Substitutions in a minibinder against Thermoplasma volcanium 3-dehydroquinate synthase

The target was 3-dehydroquinate synthase from Thermoplasma volcanium.

Target sequence: MDTQRFVITMNGDNISFIVGDNAINHLSEEAGKYDSIVIMISKTVEEMYANHIPDVGSFGNSVVKISLNDGESLKSLRNYQKIVKVLLERKVDRRSLLVYIGGGTVGDLAGFVASTYKRGVMMIAVPTTLLAQVDSSIGGKNGLDFSDVKNVIGTFYNPYMVIDDTVFLKNNSFIIREGMSEVIKYAIISGGDMYDTLNRCSIDNFDACATNIIKLSVKIKSEIVNRDFYDRTGIRSVLNLGHTIAHGIEGATKGSISHGKAVATGMLVEAHIGEKYGNTNHEVIEAIRDLMKRYGIEELNLKEIGPGNILRYISNDKKIMEGYINMPVPSEIGKVITMKATERMISDGINTFIKENDAS

Starting binder sequence: LTPEELPNNLIESALMQALLSADDVLWDLEEYAFEHGGDDPIVQQGISDTKKIMRALEAGLQVVAEASKGKKSIFVVTIN

Folding the sequences together gives this model.
Amino acid sequence: MDTQRFVITMNGDNISFIVGDNAINHLSEEAGKYDSIVIMISKTVEEMYANHIPDVGSFGNSVVKISLNDGESLKSLRNYQKIVKVLLERKVDRRSLLVYIGGGTVGDLAGFVASTYKRGVMMIAVPTTLLAQVDSSIGGKNGLDFSDVKNVIGTFYNPYMVIDDTVFLKNNSFIIREGMSEVIKYAIISGGDMYDTLNRCSIDNFDACATNIIKLSVKIKSEIVNRDFYDRTGIRSVLNLGHTIAHGIEGATKGSISHGKAVATGMLVEAHIGEKYGNTNHEVIEAIRDLMKRYGIEELNLKEIGPGNILRYISNDKKIMEGYINMPVPSEIGKVITMKATERMISDGINTFIKENDAS
Amino acid sequence: LTPEELPNNLIESALMQALLSADDVLWDLEEYAFEHGGDDPIVQQGISDTKKIMRALEAGLQVVAEASKGKKSIFVVTIN
Repeated sequence: MDTQRFVITMNGDNISFIVGDNAINHLSEEAGKYDSIVIMISKTVEEMYANHIPDVGSFGNSVVKISLNDGESLKSLRNYQKIVKVLLERKVDRRSLLVYIGGGTVGDLAGFVASTYKRGVMMIAVPTTLLAQVDSSIGGKNGLDFSDVKNVIGTFYNPYMVIDDTVFLKNNSFIIREGMSEVIKYAIISGGDMYDTLNRCSIDNFDACATNIIKLSVKIKSEIVNRDFYDRTGIRSVLNLGHTIAHGIEGATKGSISHGKAVATGMLVEAHIGEKYGNTNHEVIEAIRDLMKRYGIEELNLKEIGPGNILRYISNDKKIMEGYINMPVPSEIGKVITMKATERMISDGINTFIKENDAS
Repeated sequence: LTPEELPNNLIESALMQALLSADDVLWDLEEYAFEHGGDDPIVQQGISDTKKIMRALEAGLQVVAEASKGKKSIFVVTIN
């Protein structure tokens, strides 16, 4: 028995999780409770996993399948409009089930459709990337981009069931490494069982650890999100560990550096800022580096990217226009604090990181 | 799909895919008209003709959907 089933209460909603190999096989039974089913699926996933994904004929008497090309450009008002047009032509009512099968972009679009179509339809999430399983599918944030501004149109809306099938992760070290940056973040935030689990596992034996890593990630993120579901009080800000620097890296490289790589290096830089100007124990820097090495996540060459460019993109944030930003830093394994970080502190952290990489 | 279900599902999927393609044409024509003042007779004729095509496709979808009422229905489209 390789699947685990548990319930997370989030913002008053009970969300059923099924995690493990072949967890998607539970989808047909659950869908059978509905007369009408909408399936929004990544075309890439559909093609690669055709023999793994249940046949659409097994879902019931009325099925609308919408195959979607992946990518950030999917998250548009235009594609939302096309999807709603399909649902209206097929007379999909409020009692219908919407299932999405895909990564974070499919999930964000699907969640926005589910939350808005006829003021809400029931949704099952089937995230197919590790990043989506441990991060993107948790917290109810759904949405679209507009005028090159990411996530500017959105809703808070939970699925009632999440199916984290680990078969989608097998033999795909890139997808694993991308999600493991957020998992390492959770290990630094919470310590304890997650940190110990990551030190017992590695990229080489990830398959044996995957179900437990995903379950622990869901629980850690859900506990933080549940204290500030609408992201209004600053409690969720610890989830931004590594993201201040990552935003600067992503901007400076015009998106050519993946999110996971940017966040992983960003955590190291933010830990250096915390060591110099805050209360970060040096042990935390070593822990982040060791975990990155265990899971095959390389440190970025920030000298090559340009520390001035990175800083410029960070400084365009209006928080820095007032002299500082509130930035999470790890103080010790299992404890993340928020500190006021000036432009000078951030610059020093980047340069300290570069110095250490040159000495390597 | 059973043999009796397959022809209607193929027709509905094909008609919907055509409708989405026509909707893309309409979107582009309307965006062009908005940006350029909306008074080009060729563009306005294109908008009108595209709307007529869309109405015909919608009517066809409605006919096939009525013929399929009470039968198993699997409808497939792609959105780029």

All structures and outcomes described here were computational predictions, and none was measured experimentally.

The first step, Asn80Gln at the binder's C terminus, was neither favored nor disfavored by the calculation. Asn80 had formed a hydrogen bond with target Asn69, whereas the longer glutamine only grazed that residue, suggesting that the bond contributed little. The starting design remained the parent, meaning the best design so far, on which each step was built and against which it was judged.

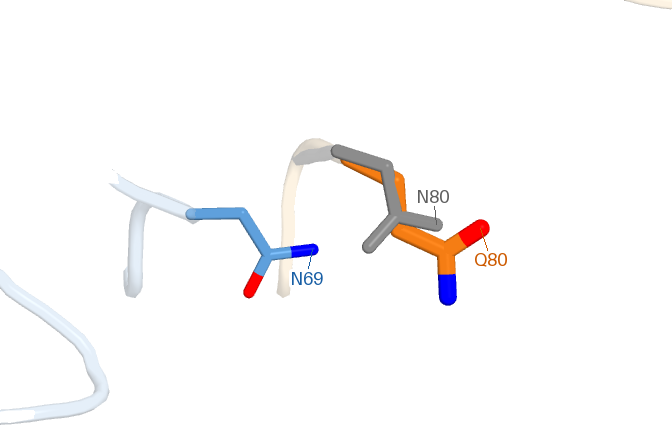
Binder Asn80Gln beside target Asn69, with the old side chain in gray, the new one in orange and the target in blue. Only one of the repeated predictions is pictured each time, with dashes for its possible hydrogen bonds; some don't hold up in repeat predictions, and the text doesn't count them.

Leu20Asp, in the binder's first helix, was strongly disfavored. Leu20 had rested against target Lys82 and Val86, and with aspartate the binder could not be placed reliably on the target. A short, charged side chain was probably a poor partner for the valine and the hydrocarbon stem of the lysine, despite the lysine's positive tip. Leucine was retained.

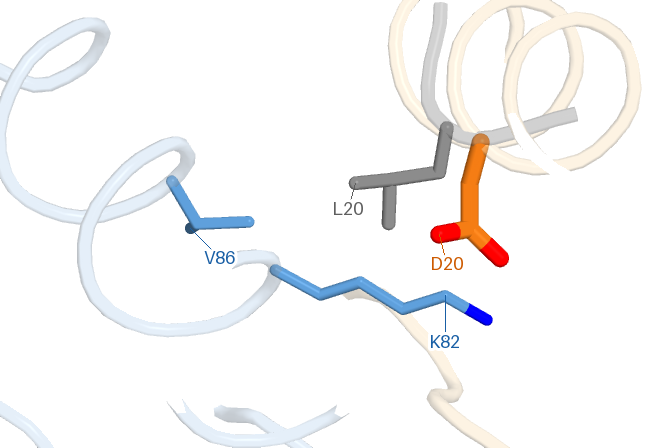
Binder Leu20Asp with target Lys82 and Val86.

Leu19Lys in the first helix and Lys72Arg in the loop before the binder's strand were together neutral in the calculation. Position 19 exchanged packing against target Lys85 for a salt bridge to target Glu89. Arg72 still touched target Asn61 but lacked the packing and hydrogen bond that Lys72 had made with the backbone of target Gly57. Elsewhere, binder Asp23 gained a salt bridge to target Lys85, while binder Met16 and Leu20 lost contact with target Lys85 and Lys82, respectively. Gains and losses may have cancelled, and neither substitution was kept.

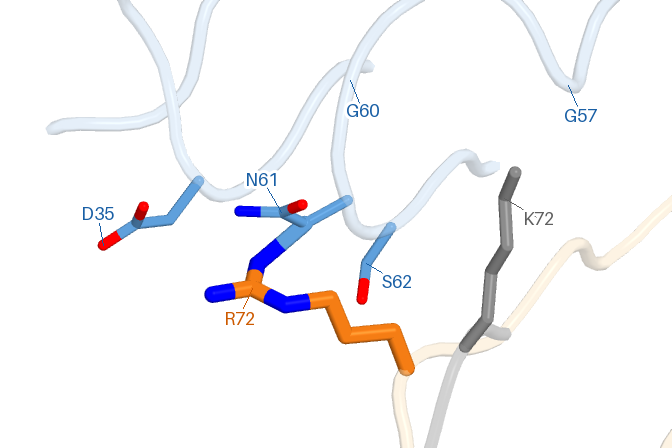
Binder Lys72Arg with target Asp35, Gly57, Gly60, Asn61 and Ser62.

Ile79Tyr, at the end of the binder's strand, was heavily disfavored by the calculation. Ile79 had nestled among target Ile66, Leu68, Asn79, Lys82 and Ile83, where a strand meets a helix, while its backbone formed hydrogen bonds with target Ser67 and Asn69. The variant had no dependable binding geometry. This largely nonpolar pocket presumably could not accommodate a large, flat ring bearing a hydroxyl, and the parent was unchanged.

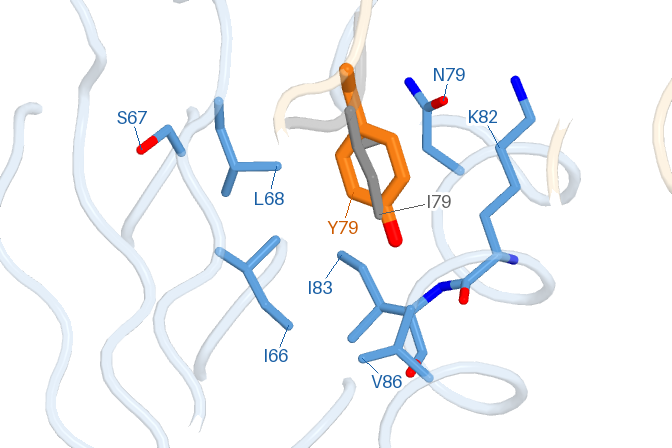
Binder Ile79Tyr among target Ile66, Leu68, Asn79, Lys82 and Ile83.

The loop substitution Lys72His made no appreciable difference. Histidine lay against target Gly60 in place of the lysine's contacts with target Gly57 and Asn61, and neighboring binder Ser73 lost its backbone hydrogen bond to target Asn61. The loop thus appeared to tolerate different arrangements. Lys72 stayed in the parent.

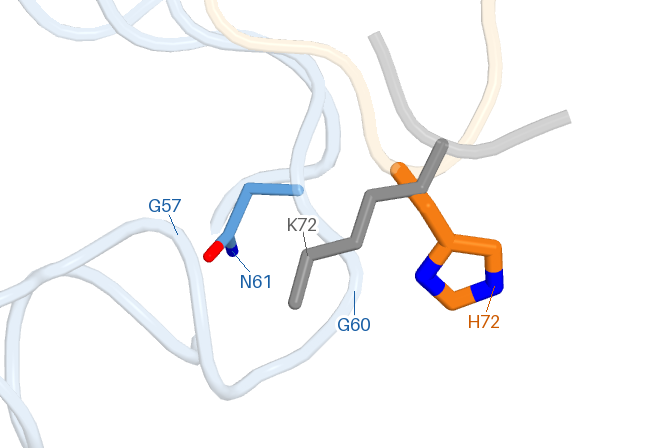
Binder Lys72His near target Gly57, Gly60 and Asn61.

The next step combined Glu12Arg in the first helix with Val77Arg in the strand, and the calculation strongly disfavored it. Glu12 had formed a salt bridge with target Arg90, while Val77 had paired with the backbone of target Lys65 and Ser67 and packed against target Ile66 and Val86. No reliable complex was predicted for the variant, which was discarded. Charge repulsion at position 12 and a bulky cation in a nonpolar site at position 77 were both plausible causes, but they could not be separated.

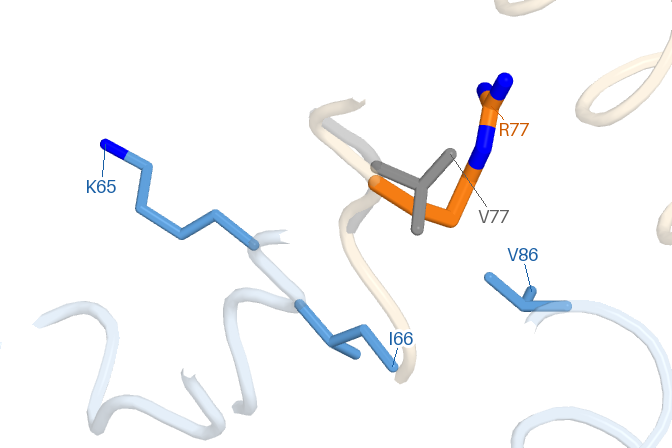
Binder Val77Arg with target Lys65, Ile66 and Val86.

Leu19Gln, in the first helix, came out about level with the parent and was not adopted. Glutamine leaned on target Lys85 as leucine had done. Together with the earlier lysine variant, this suggested that position 19 could accept a polar side chain of sufficient reach.

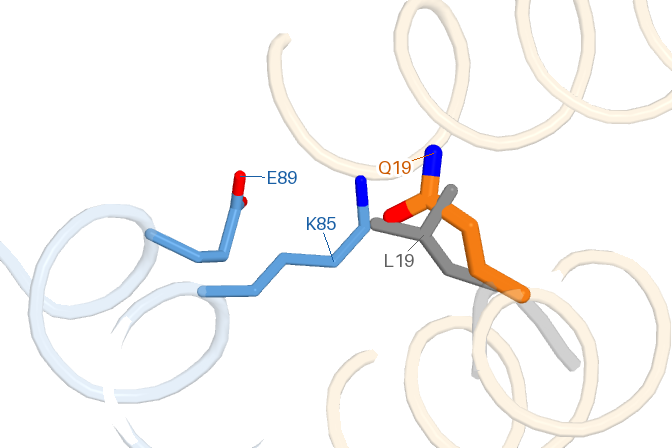
Binder Leu19Gln beside target Lys85 and Glu89.

Ile79His, in the strand, was disfavored. Isoleucine had filled the pocket lined by target Ile66, Leu68 and Ile83, but the placement of the histidine variant was too uncertain for contacts to be assigned. The penalty was smaller than with tyrosine, although a polar ring again seemed a poor replacement for a branched aliphatic group. The parent kept Ile79.

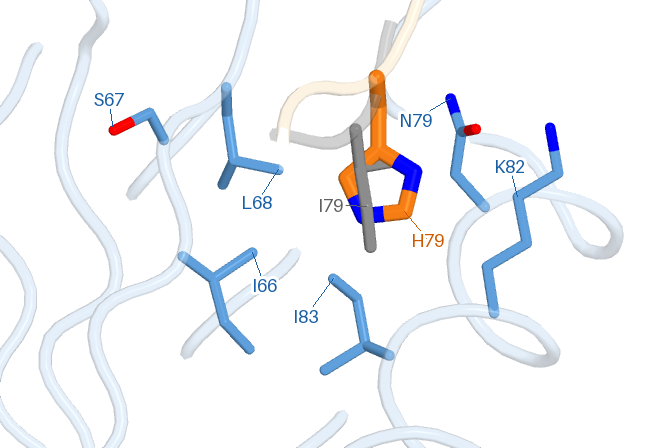
Binder Ile79His among target Ile66, Leu68, Asn79, Lys82 and Ile83.

Ser73Arg, at the start of the strand, was favored by the calculation. Both residues paired with the backbone of target Asn61 and Val63. Serine had also formed a hydrogen bond with target Arg90, whereas arginine packed against that residue and made a hydrogen bond to it involving the backbone. This brought like charges close together, but arginines can lie alongside one another, and the added contact may have outweighed the repulsion. The variant became the new parent.

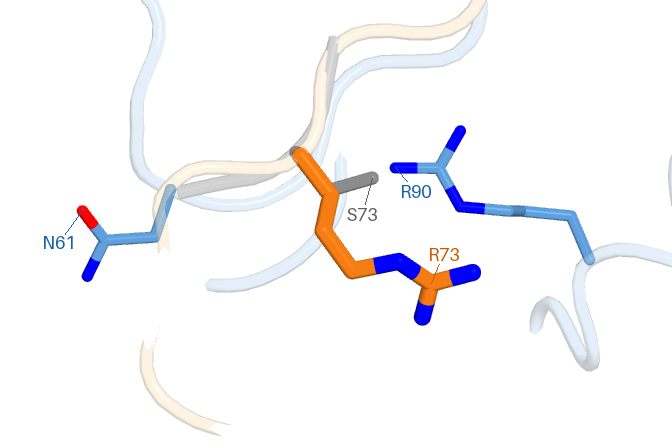
Binder Ser73Arg with target Asn61 and Arg90.

Ile74Val and Val77Ile, made together in the strand, were disfavored relative to this new parent. Ile74 had touched target Val56 and Val63, and the shorter valine reached only Val63. Ile77 preserved the backbone pairing and the packing against target Ile66 and Val86. The lost contact at position 74 offered the simplest explanation, although crowding by the extra methyl group at position 77 could not be excluded. Neither was carried forward.

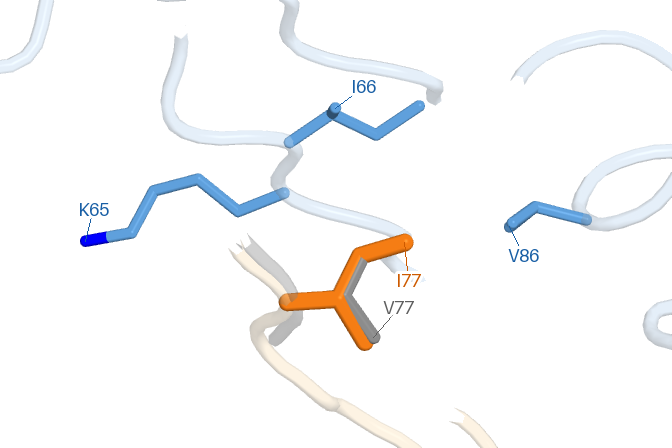
Binder Val77Ile with target Lys65, Ile66 and Val86.

Combining Pro3Leu in the N-terminal loop with Ile79Lys in the strand gave a strongly disfavored variant. In the parent, Pro3 lay against target Gly57 and Ile79 occupied its pocket, whereas the variant had no trustworthy position on the target. Placing a charge in that pocket was a likely cause, given the other results at position 79, but the proline change was not tested alone. The parent stood.

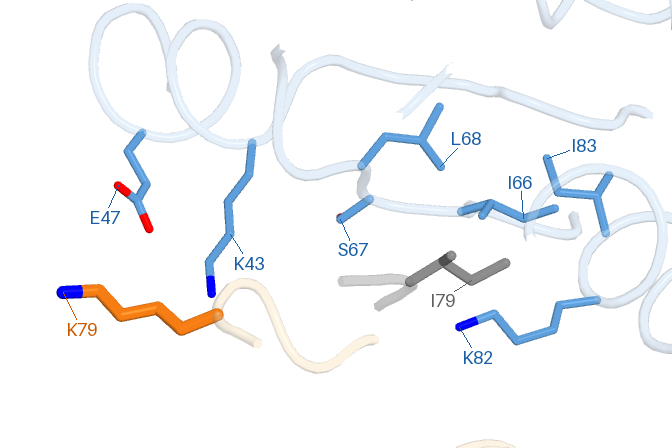
Binder Ile79Lys, overlaid on the parent's pose, with target Lys43, Glu47, Ile66, Leu68, Lys82 and Ile83.

Trp27Met in the first helix, paired with the reversion Arg73Ser, was disfavored by the calculation. Methionine kept the tryptophan's contact with target Arg78 and added target Gln81. Serine maintained the strand pairing but no longer engaged target Arg90. Target Arg78 also lost its salt bridge and hydrogen bond with binder Asp23 and paired with binder Asp28 instead, while a close approach of like charges between binder Glu58 and target Glu89 disappeared. The result agreed with the earlier preference for Arg73 but left the effect of methionine unresolved. Trp27 and Arg73 were retained.

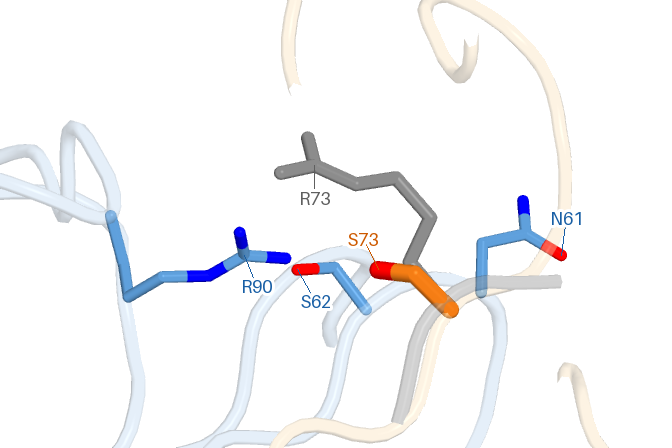
Binder Arg73Ser near target Asn61, Ser62 and Arg90.

Asp23Ser in the first helix and Phe75Leu in the strand were together strongly favored. Asp23 had made a salt bridge and a backbone hydrogen bond with target Arg78 and had touched target Lys85, whereas serine formed a hydrogen bond with target Gln81. Leu75 kept the backbone pairing with target Val63 and Lys65 and the packing against target Val64 and Arg90, but both it and binder Val77 lost contact with target Val86. Along the helix, binder Asp24 gained packing against target Lys82, and binder Trp27 against target Leu77 and Gln81. The smaller side chains may have let the helix settle more closely, although neither substitution could be credited individually. Both entered the parent.

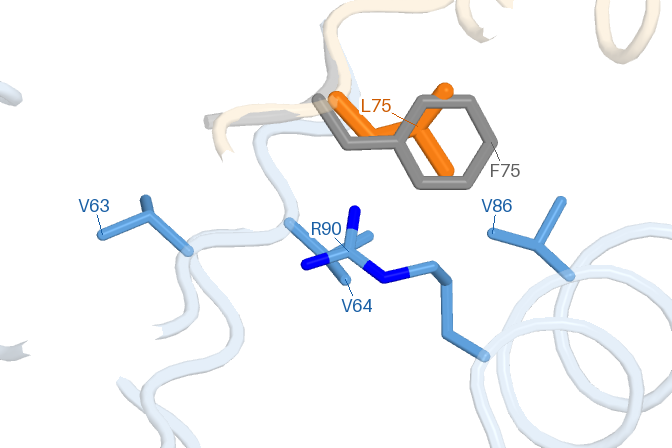
Binder Phe75Leu with target Val63, Val64, Val86 and Arg90.

The following step, Met54Ile in the second helix with Ile79Thr in the strand, was disfavored by a wide margin. Met54 had only brushed target Lys85, and isoleucine made no persistent target contact. Thr79 kept the backbone hydrogen bond to target Ser67 but lost the one to target Asn69, along with the packing in the pocket. Binder Thr78 gained contact with target Ser67, and binder Ser23 lost its bond to target Gln81. Threonine, though branched like isoleucine, was probably too small and polar for the site, but an effect of position 54 on the binder's fold remained possible. The pair was rejected.

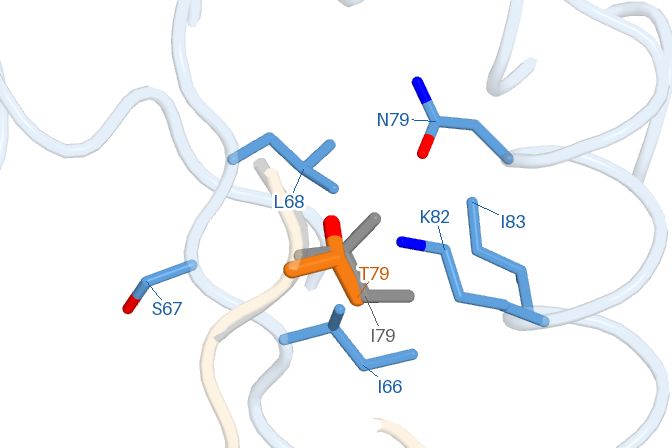
Binder Ile79Thr among target Ile66, Ser67, Leu68, Asn79, Lys82 and Ile83.

Asp40Ser, in a binder loop, was neutral in the calculation. Neither residue made lasting contact with the target, which probably explained the indifference, and the substitution was not kept.

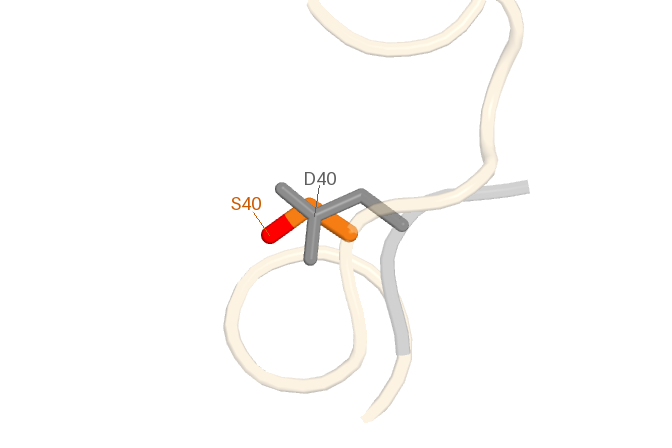
Binder Asp40Ser, with no target residue near enough to be drawn.

The best design overall carried Asp23Ser, Ser73Arg and Phe75Leu. The calculation strongly favored it over the starting design, and its interface was predicted with confidence.

Final binder sequence: LTPEELPNNLIESALMQALLSASDVLWDLEEYAFEHGGDDPIVQQGISDTKKIMRALEAGLQVVAEASKGKKRILVVTIN

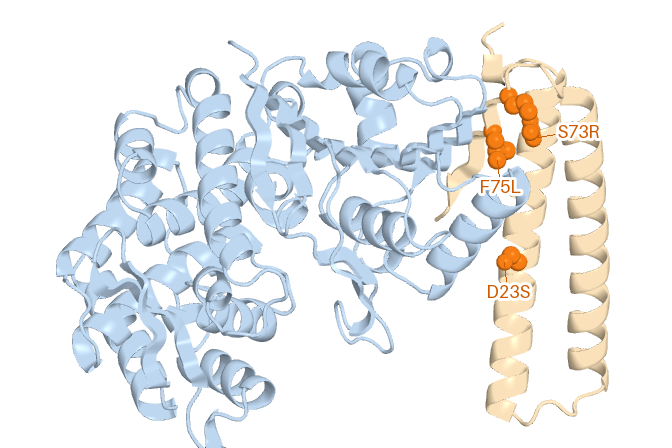
The final complex, with the target in pale blue, the binder in pale orange and binder Ser23, Arg73 and Leu75 as orange spheres.

Taken together, the predictions favored a binder that laid a strand alongside target residues 61 to 69, paired through the backbone of binder positions 73, 75, 77 and 79. The clearest side-chain preference was for isoleucine at 79, in the pocket around target Ile66, Leu68 and Ile83. Arginine was preferred to serine at 73, beside target Arg90. The binder's aliphatic Ile74, Leu75 and Val77 suited the intervening stretch, although the evidence came from paired substitutions, and Leu75 was tested only in the company of Ser23.

On the binder's first helix, the favored design set nonpolar Met16 and Leu20 against target Val86, Trp27 against target Leu77, Arg78 and Gln81, and the small, polar Ser23 beside target Gln81. Acidic residues met the target's positive charges, with binder Glu12 bridging to Arg90, Asp24 to Arg78 and Lys82, and Asp28 to Arg78. Binder positions 19, 40, 72 and 80 tolerated the changes tried. The predictions argued against aspartate at 20, arginines at 12 and 77 together, and valine at 74 combined with isoleucine at 77, and most consistently against aromatic, charged or small polar replacements for Ile79.